The starting design was a 126-residue nanobody (VHH) set against a bacterial MOSC domain-containing protein, whose sequence here may be just one domain. Every structure and outcome below was computed, so statements about binding are predictions from models, with no measurement behind them.

Target sequence: MAKMAFNMVFTKHPNGTYEPSRKVKLGKELSGPGKYFSHSNYFGPINIADLSGCEIEAVEEGDTLVIKEFS

Starting nanobody: QVQLVESGGGLVQAGGSLRLSCAASGRTLSTYSMGWFRQAPGKEREIVGAIFLRGGATYYADSVRGRVTISRDYAQNTVYLQMNSLKPEDTAVYYCAASESRRIEIDARPSYFDYWGQGTQVTVSS

Computed backbone of the complex, before any changes:
């Protein structure tokens, strides 16, 4: 399991949205570049826009970063 | 030490709504992440949803997402679980839980919560 900054996984755009920088999985949900999250647009079970100051714990599964925890 | 007391459970028909309350005492809610769990007979206790210390971020289990809302009232030191469109499968004892942890685990398990209420029964009839 690897620990990384939120900003290494999600890019914040000027309009206040967050885009994955690579293929990611959170719970059962897959996402990746070209998808945008906000306070009104959840990534699966979690509103990740509220977590921009956190660290992410994740594991690599193939080309996908599987997110396990925010801290 | 925080003490948690759930209330608002009862019998409700399918499609109905119910609001559970979790009154906290001993400590202010602002120092805890708060979770709601449920346990049906013969099943493991499972998360329903949580509201975390960090930014008030919320988590809802897939089985209830879109049907439940967690909220806090700091003046009354109380956390609520609003449940809508109830199904017989929602029948369970519902527990309020508190954690001092700043972690947000995607598979939030009961072991991450330190303080628990006694539970309130929700029964959804068809």
């Amino acid at each position: 399991m690897a620990k990384m900054a939120f900003n290494m996984v999600f890019t914040k755009h000027p309009n206040g949205t967050y885009e994955p920088s690579r293929k990611v999985k959170l719970g059962k949900e897959l996402s990746g570049p070209g998808k945008y999250f906000s306070h009104s647009n959840y990534f699966g079970p979690i509103n990740i826009a509220d977590l921009s100051g956190c660290e992410i714990e994740a594991v690599e599964e193939g080309d996908t970063l599987v997110i396990k925890e925010f801290s | 030490q925080v003490q948690l007391v759930e209330s608002g459970g009862g019998l409700v028909q399918a499609g109905g709504s119910l609001r559970l309350s979790c009154a906290a005492s001993g400590r202010t809610l602002s120092t805890y992440s708060m979770g709601w769990f449920r346990q049906a007979p013969g099943k493991e206790r499972e998360i329903v949803g949580a509201i975390f210390l960090r930014g008030g971020a919320t988590y809802y289990a897939d089985s209830v997402r879109g049907r439940v809302t967690i909220s806090r009232d700091y003046a009354q030191n109380t956390v609520y679980l609003q449940m809508n469109s109830l199904k017989p499968e929602d029948t369970a004892v519902y527990y309020c839980a508190a954690s001092e942890s700043r972690r947000i685990e995607i598979d939030a398990r009961p072991s991450y919560f330190d303080y628990w209420g006694q539970g309130t029964q929700v029964t959804v009839s068809s």

Residues are numbered sequentially along each chain, without an antibody numbering scheme. The nanobody sat on the target in two patches. In CDR3, Ile104 and Ile106 made backbone hydrogen bonds to a target strand at Phe70 and Lys68, while Arg103 formed a salt bridge with the Glu69 between them. CDR2 and the adjoining framework lay along the target's loops and a short helix, from Tyr42 to Cys54, and the framework's Asp62 paired with target Lys28.

## Variant 1: I106W

The first edit put tryptophan in place of CDR3's Ile106, which packed against target Leu26, Lys68 and Phe70. The variant ranked lower and had no reliable docked pose. The large indole ring may not have fitted a space that suited isoleucine.

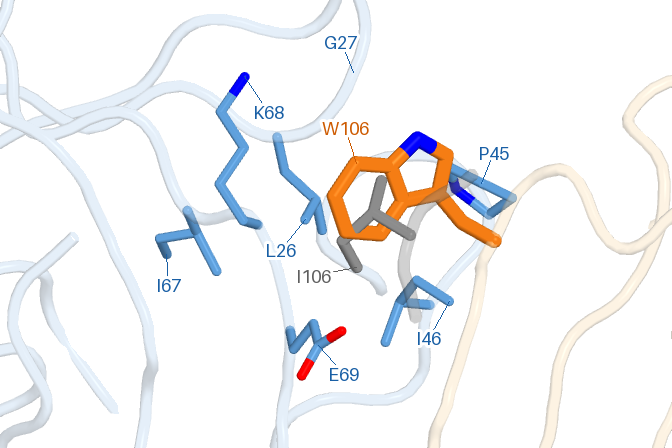
I106W near target Leu26, Ile46 and Lys68, with the old side chain in gray, the new one in orange and target residues in blue. Throughout, dashed lines are the polar contacts of just the one model drawn; the text follows the consensus of the predictions, so the two can differ.

## Variant 2: I104L

Ile104, which rested on Leu51 in the target's helix, became leucine. Predicted affinity was about the same. Leucine kept the backbone bond to target Phe70 and touched Ile46, Leu51 and Phe70. The binder's Ala57 also reached target Ile46, but its Ile106 lost contact with Phe70. The packing seemed to have shifted without a net gain, and isoleucine stayed.

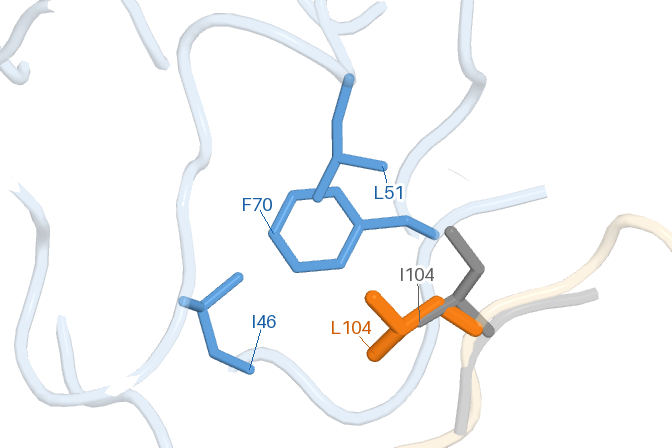
I104L beside target Ile46, Leu51 and Phe70.

## Variant 3: Y59F

In CDR2, Tyr59 lay against target Pro45 and Ile46, and this edit removed its hydroxyl. The ranking hardly moved. Phenylalanine held on to Pro45 but not Ile46, while the binder's Tyr60 gained packing on target Tyr42 and its Asp62 lost the salt bridge to Lys28. The hydroxyl appeared dispensable, though the edit was not kept.

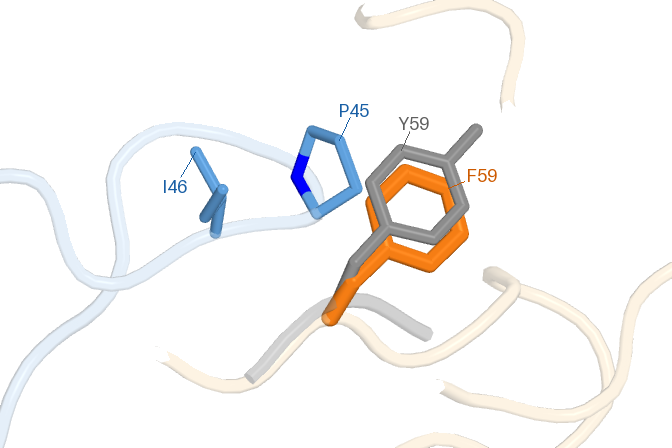
Y59F with target Pro45 and Ile46.

## Variant 4: A57V

Ala57, a small CDR2 residue touching target Leu51, was enlarged to valine. The modelled interaction was essentially unchanged. Valine only grazed target Asp50 and Leu51, so its extra carbons apparently found little to pack against. Alanine remained.

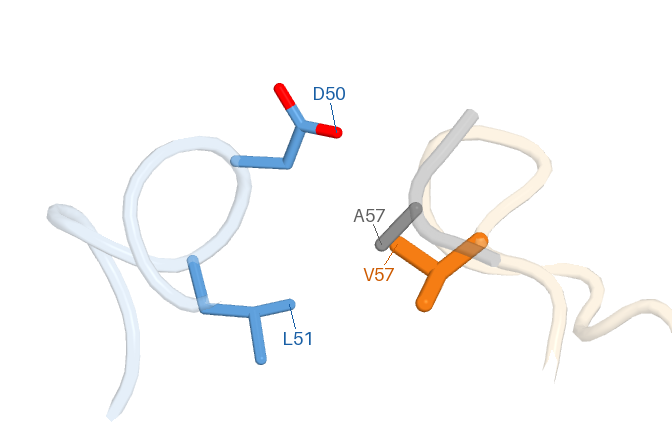
A57V next to target Asp50 and Leu51.

## Variant 5: I106Q

Glutamine replaced Ile106 in its spot among target Leu26, Lys68 and Phe70. Predicted affinity was lower, and the nanobody could not be placed with confidence. A polar amide is probably a poor substitute for a compact, branched hydrocarbon in these largely greasy surroundings.

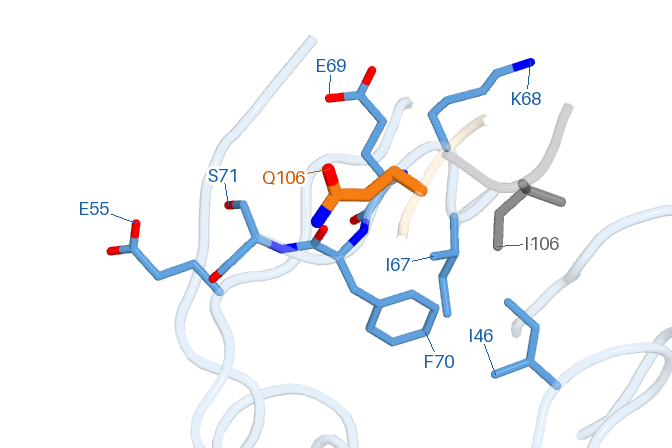
I106Q laid onto the earlier design's pose, with target Ile46 and the stretch from Ile67 to Ser71.

## Variant 6: Y112T

Further along CDR3, Tyr112 only brushed target Glu69. Changing it to threonine left the ranking about level. The smaller residue made no lasting contact with the target, which suggested that the tyrosine's direct touch was worth little. The working design kept Tyr112.

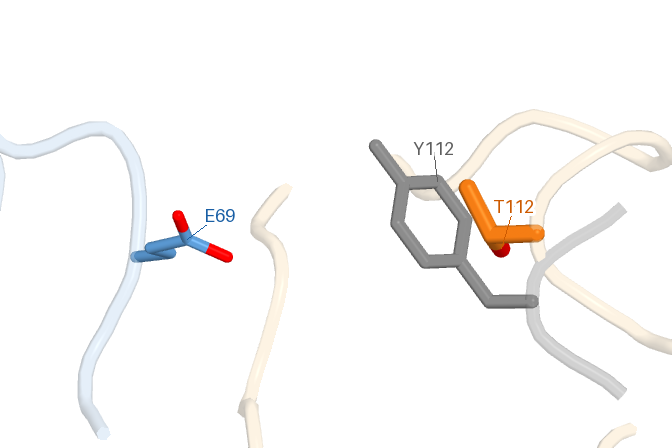
Y112T and target Glu69.

## Variant 7: Y59G

This edit to glycine removed the whole side chain that Tyr59 laid on target Pro45 and Ile46. The modelled interaction got weaker, with no dependable pose. Since phenylalanine had been tolerated, the ring was likely what mattered, although glycine may also have loosened the backbone.

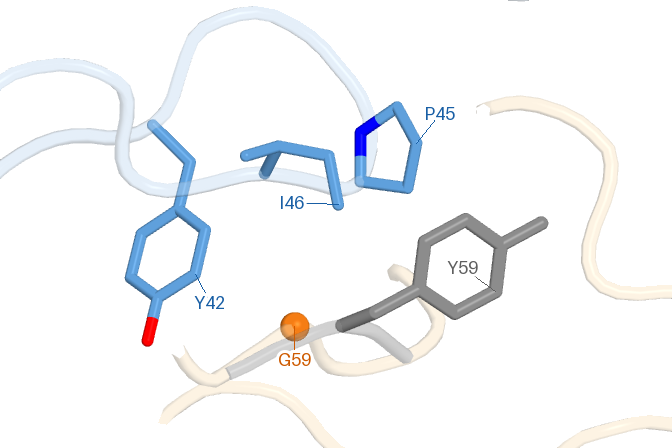
Y59G near target Tyr42, Pro45 and Ile46.

## Variant 8: I104F

Phenylalanine took over from Ile104, the binder's contact with target Leu51 and the backbone of Phe70. This variant ranked below the working design, and its position on the target was uncertain. Leucine had been accepted, so hydrophobicity alone seemed insufficient: a rigid ring may have been too bulky.

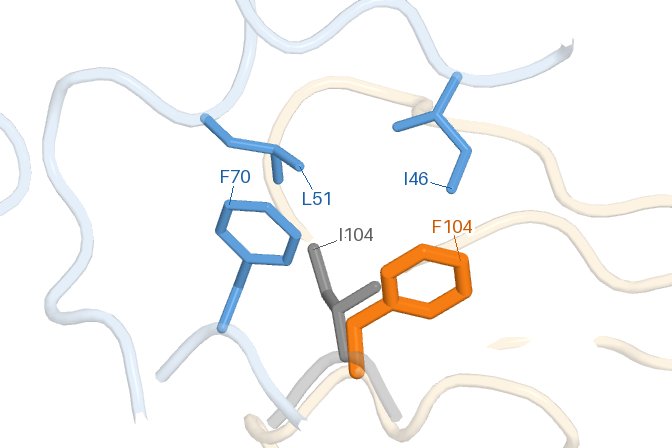
I104F among target Ile46, Leu51 and Phe70.

## Variant 9: I104Y

Next, Ile104 and its packing on target Leu51 were exchanged for tyrosine. Predicted affinity fell, and again no trustworthy pose emerged. Both aromatics had now fared worse than either isoleucine or leucine, pointing to a site sized for a medium aliphatic side chain.

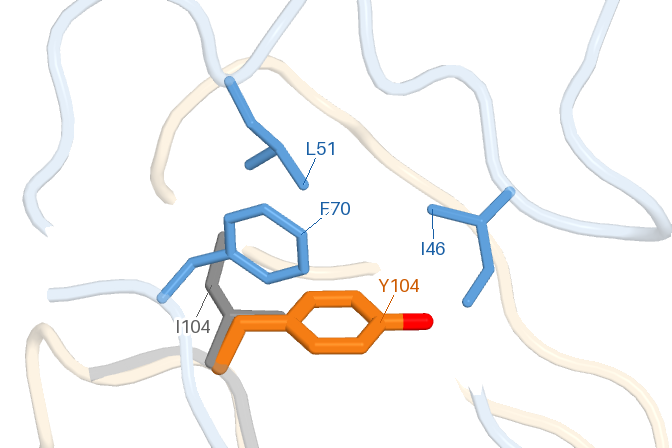
I104Y with target Ile46, Leu51 and Phe70.

## Variant 10: T58R

Thr58 in CDR2, which hydrogen-bonded to target Tyr42, became arginine. The modelled interaction got far stronger, and this variant became the working design.

Arg58 itself made only glancing contacts with target Tyr42, Pro45, Ile46, Asn47 and Asp50. Around it, the binder's Phe52 and Ala57 now packed on target Ile46 and its Tyr60 on Tyr42, while Asp62 lost its salt bridge to Lys28. Arginine may have helped CDR2 settle against the loop, and its charge may have suited the nearby Asp50. No salt bridge appeared there, however, and the contacts only partly explained so large a gain.

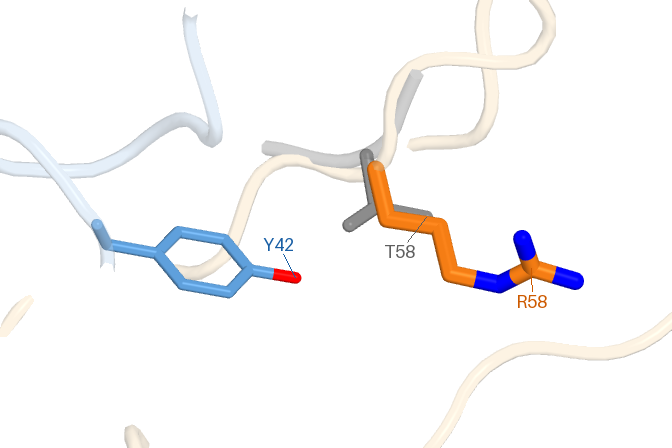
T58R beside target Tyr42.

## Variant 11: E105I

With Arg58 in place, CDR3's Glu105 was changed to isoleucine. The glutamate had packed against target Glu69, bringing two negative charges together. The variant ranked far lower. Isoleucine still packed on Glu69, but the neighbouring binder residue Ile104 lost a contact it had with target Ile46. Removing the like charge was evidently not enough, and a branched hydrophobic group may have sat badly beside the carboxylate.

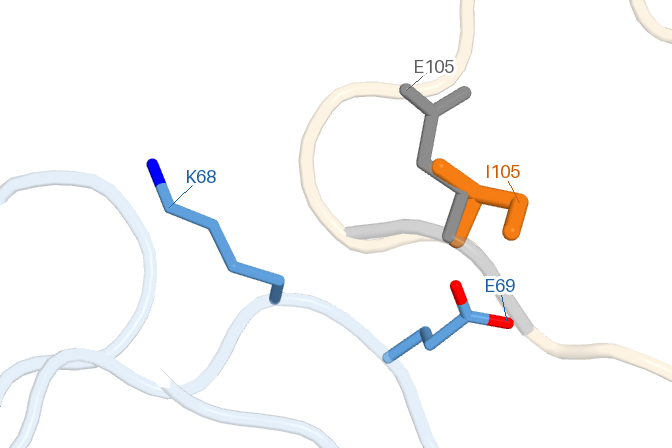
E105I across from target Lys68 and Glu69.

## Variant 12: R102I

Arg102 in CDR3 made only a faint contact with target Phe70 and was replaced by isoleucine. Predicted affinity dropped sharply, and the complex had no well-defined pose. So light a contact could not account for this. The arginine may have supported the shape of CDR3 or contributed through its charge.

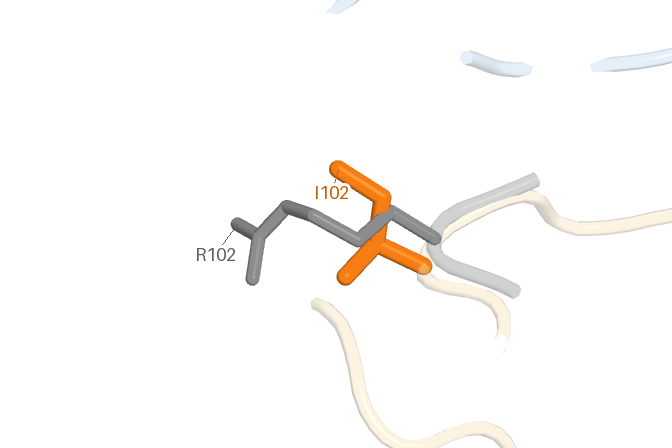
R102I, with no target residue close enough to be drawn.

## Variant 13: R54D

In the working design, CDR2's Arg54 hydrogen-bonded to the backbone of target Gly53 and Ser71 and packed on Cys54. With aspartate there, the modelled interaction got much weaker and no reliable pose was found. Arginine can donate hydrogen bonds to backbone oxygens at a distance, whereas a short, negative aspartate would probably neither reach nor complement them.

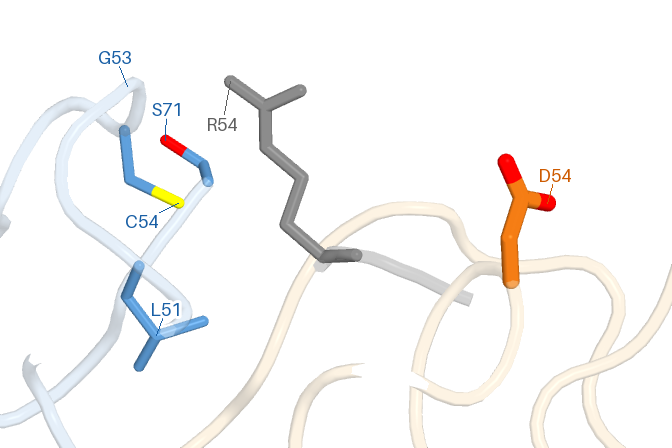
R54D laid onto the earlier design's pose, near target Leu51, Gly53, Cys54 and Ser71.

## Variant 14: Y112F

Tyr112, by now without any steady target contact, was changed to phenylalanine. The variant ranked lower. Phenylalanine also stayed clear of the target, but the binder's Arg103 lost a salt bridge to target Glu57. The effect was presumably indirect. Threonine, tolerated in the starting design, shares tyrosine's hydroxyl, but the two edits had different backgrounds and so only hinted at a role for that group.

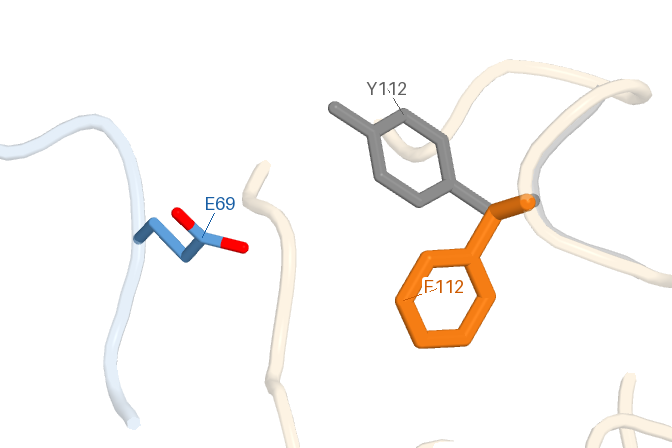
Y112F and target Glu69.

## Variant 15: I106L

Ile106, still packed on target Leu26, Lys68 and Phe70, was swapped for its isomer leucine. Predicted affinity was far lower, and the docking was no longer dependable. Tryptophan, glutamine and leucine all lack isoleucine's branch next to the backbone. That branch may both fit the site and favor the extended conformation needed to pair with the target's strand.

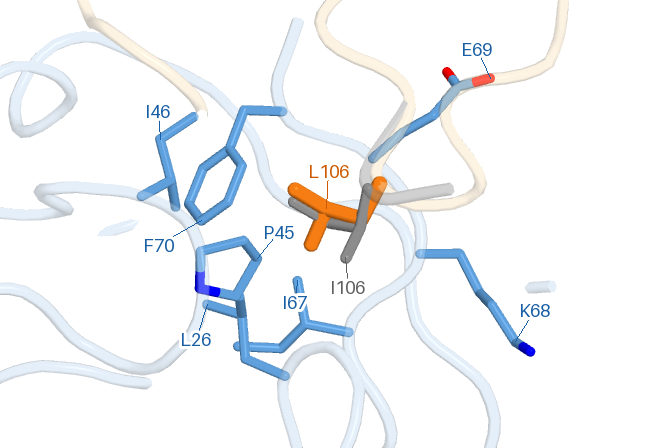
I106L among target residues including Leu26, Ile46, Lys68 and Phe70.

## Variant 16: R103N

Asparagine replaced Arg103, which formed salt bridges with target Glu57 and Glu69 in the working design. The result ranked far lower. Asparagine hydrogen-bonded to Glu69 and packed on Glu69 and Ser71, but both salt bridges were gone. A short neutral side chain apparently could not stand in for a long positive one between two acids.

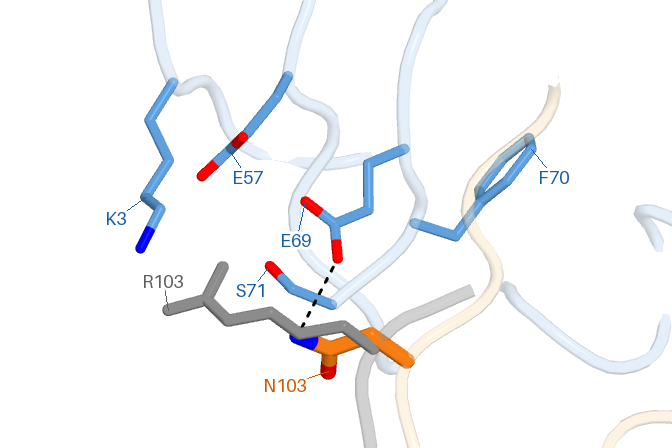
R103N with target residues including Glu57, Glu69 and Ser71.

## Variant 17: E105R

This edit reversed the charge of Glu105, which lay against target Glu69. The modelled interaction got stronger, and Arg105 joined Arg58 in the working design. Arginine packed on Glu69 much as glutamate had, with no salt bridge evident. The gain probably came from easing repulsion while keeping a long side chain with a polar tip, something isoleucine had not offered.

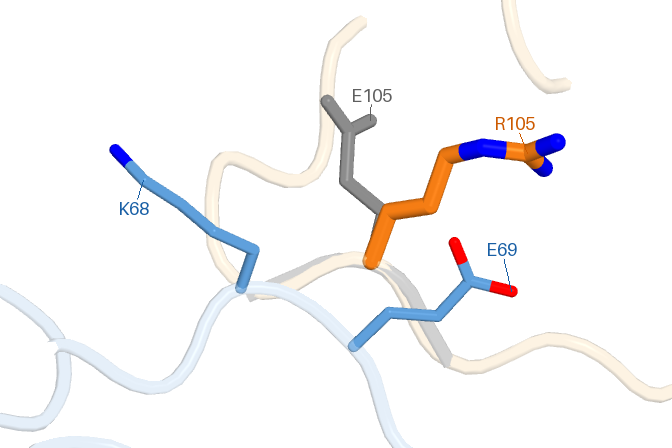
E105R facing target Lys68 and Glu69.

## Variant 18: R105S

The new Arg105, resting on target Glu69, was shortened to serine. Predicted affinity was lower. Serine made only marginal contact with target Lys68 and Glu69, so polarity without reach or positive charge seemed to fall short. Arginine stayed.

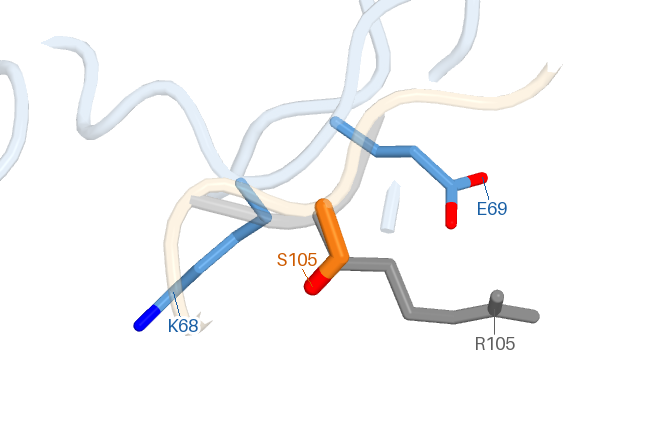
R105S near target Lys68 and Glu69.

## Variant 19: R105G

Glycine was then tried in place of Arg105 and its packing on target Glu69. This variant ranked far below the working design. Glycine scarcely met target Lys68 and Glu69. The binder's Tyr112 gained a hydrogen bond to Glu69, but its Arg54 lost the one to the backbone of Ser71. Besides giving up packing and charge, glycine may have made this strand-paired part of CDR3 too flexible.

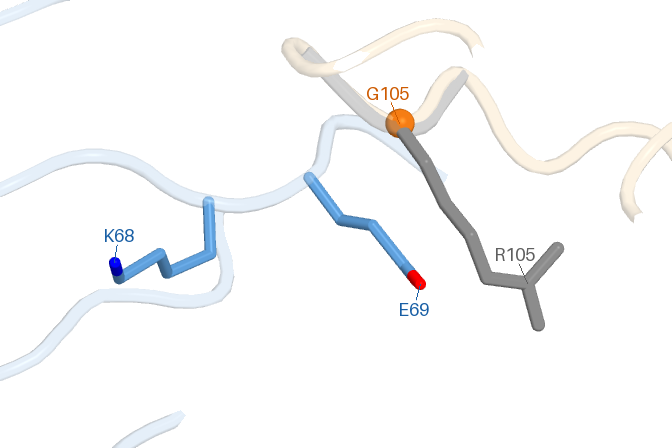
R105G with target Lys68 and Glu69.

## What the predictions favor

The best design overall carried two edits, T58R and E105R. It ranked far higher than the start and had a confidently predicted interface.

Final nanobody: QVQLVESGGGLVQAGGSLRLSCAASGRTLSTYSMGWFRQAPGKEREIVGAIFLRGGARYYADSVRGRVTISRDYAQNTVYLQMNSLKPEDTAVYYCAASESRRIRIDARPSYFDYWGQGTQVTVSS

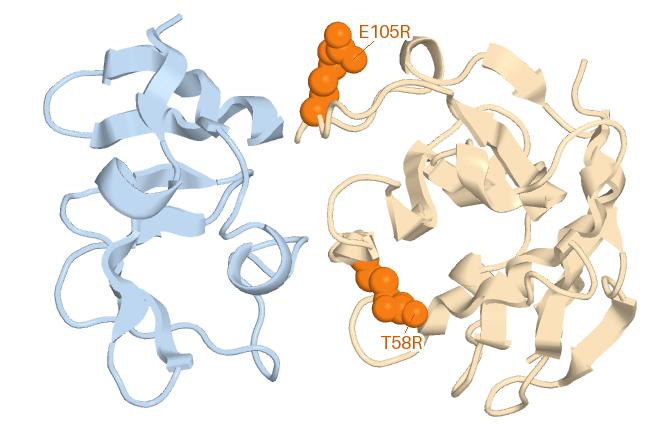
The whole final complex, with the target in pale blue, the binder in pale orange and the side chains that differ from the start as orange spheres.

Along the target's Lys68 to Phe70 strand, the predictions favor backbone pairing held by two aliphatic binder residues. Position 106, against target Leu26, Lys68 and Phe70, did best as isoleucine, and even leucine was costly. Position 104, against target Ile46 and Leu51, accepted isoleucine or leucine but neither aromatic tried.

Around those hydrophobic contacts, they favor long, positive side chains: arginine at binder positions 103 and 105 by target Glu69, and at 54 for the backbone of Gly53 and Ser71. Over the target's Tyr42 to Ile46 loop, they favor arginine at binder position 58 and an aromatic ring at 59, alongside the backbone bond from Tyr60 to target Pro45. Valine at binder position 57 added nothing over alanine.

The changes to avoid are an acid at binder position 54, a short neutral residue at 103, a small or branched hydrophobic one at 105, and glycine at 59. Arg102 and Tyr112 also call for care, since R102I and Y112F lowered predicted affinity at positions that had little or no contact with the target.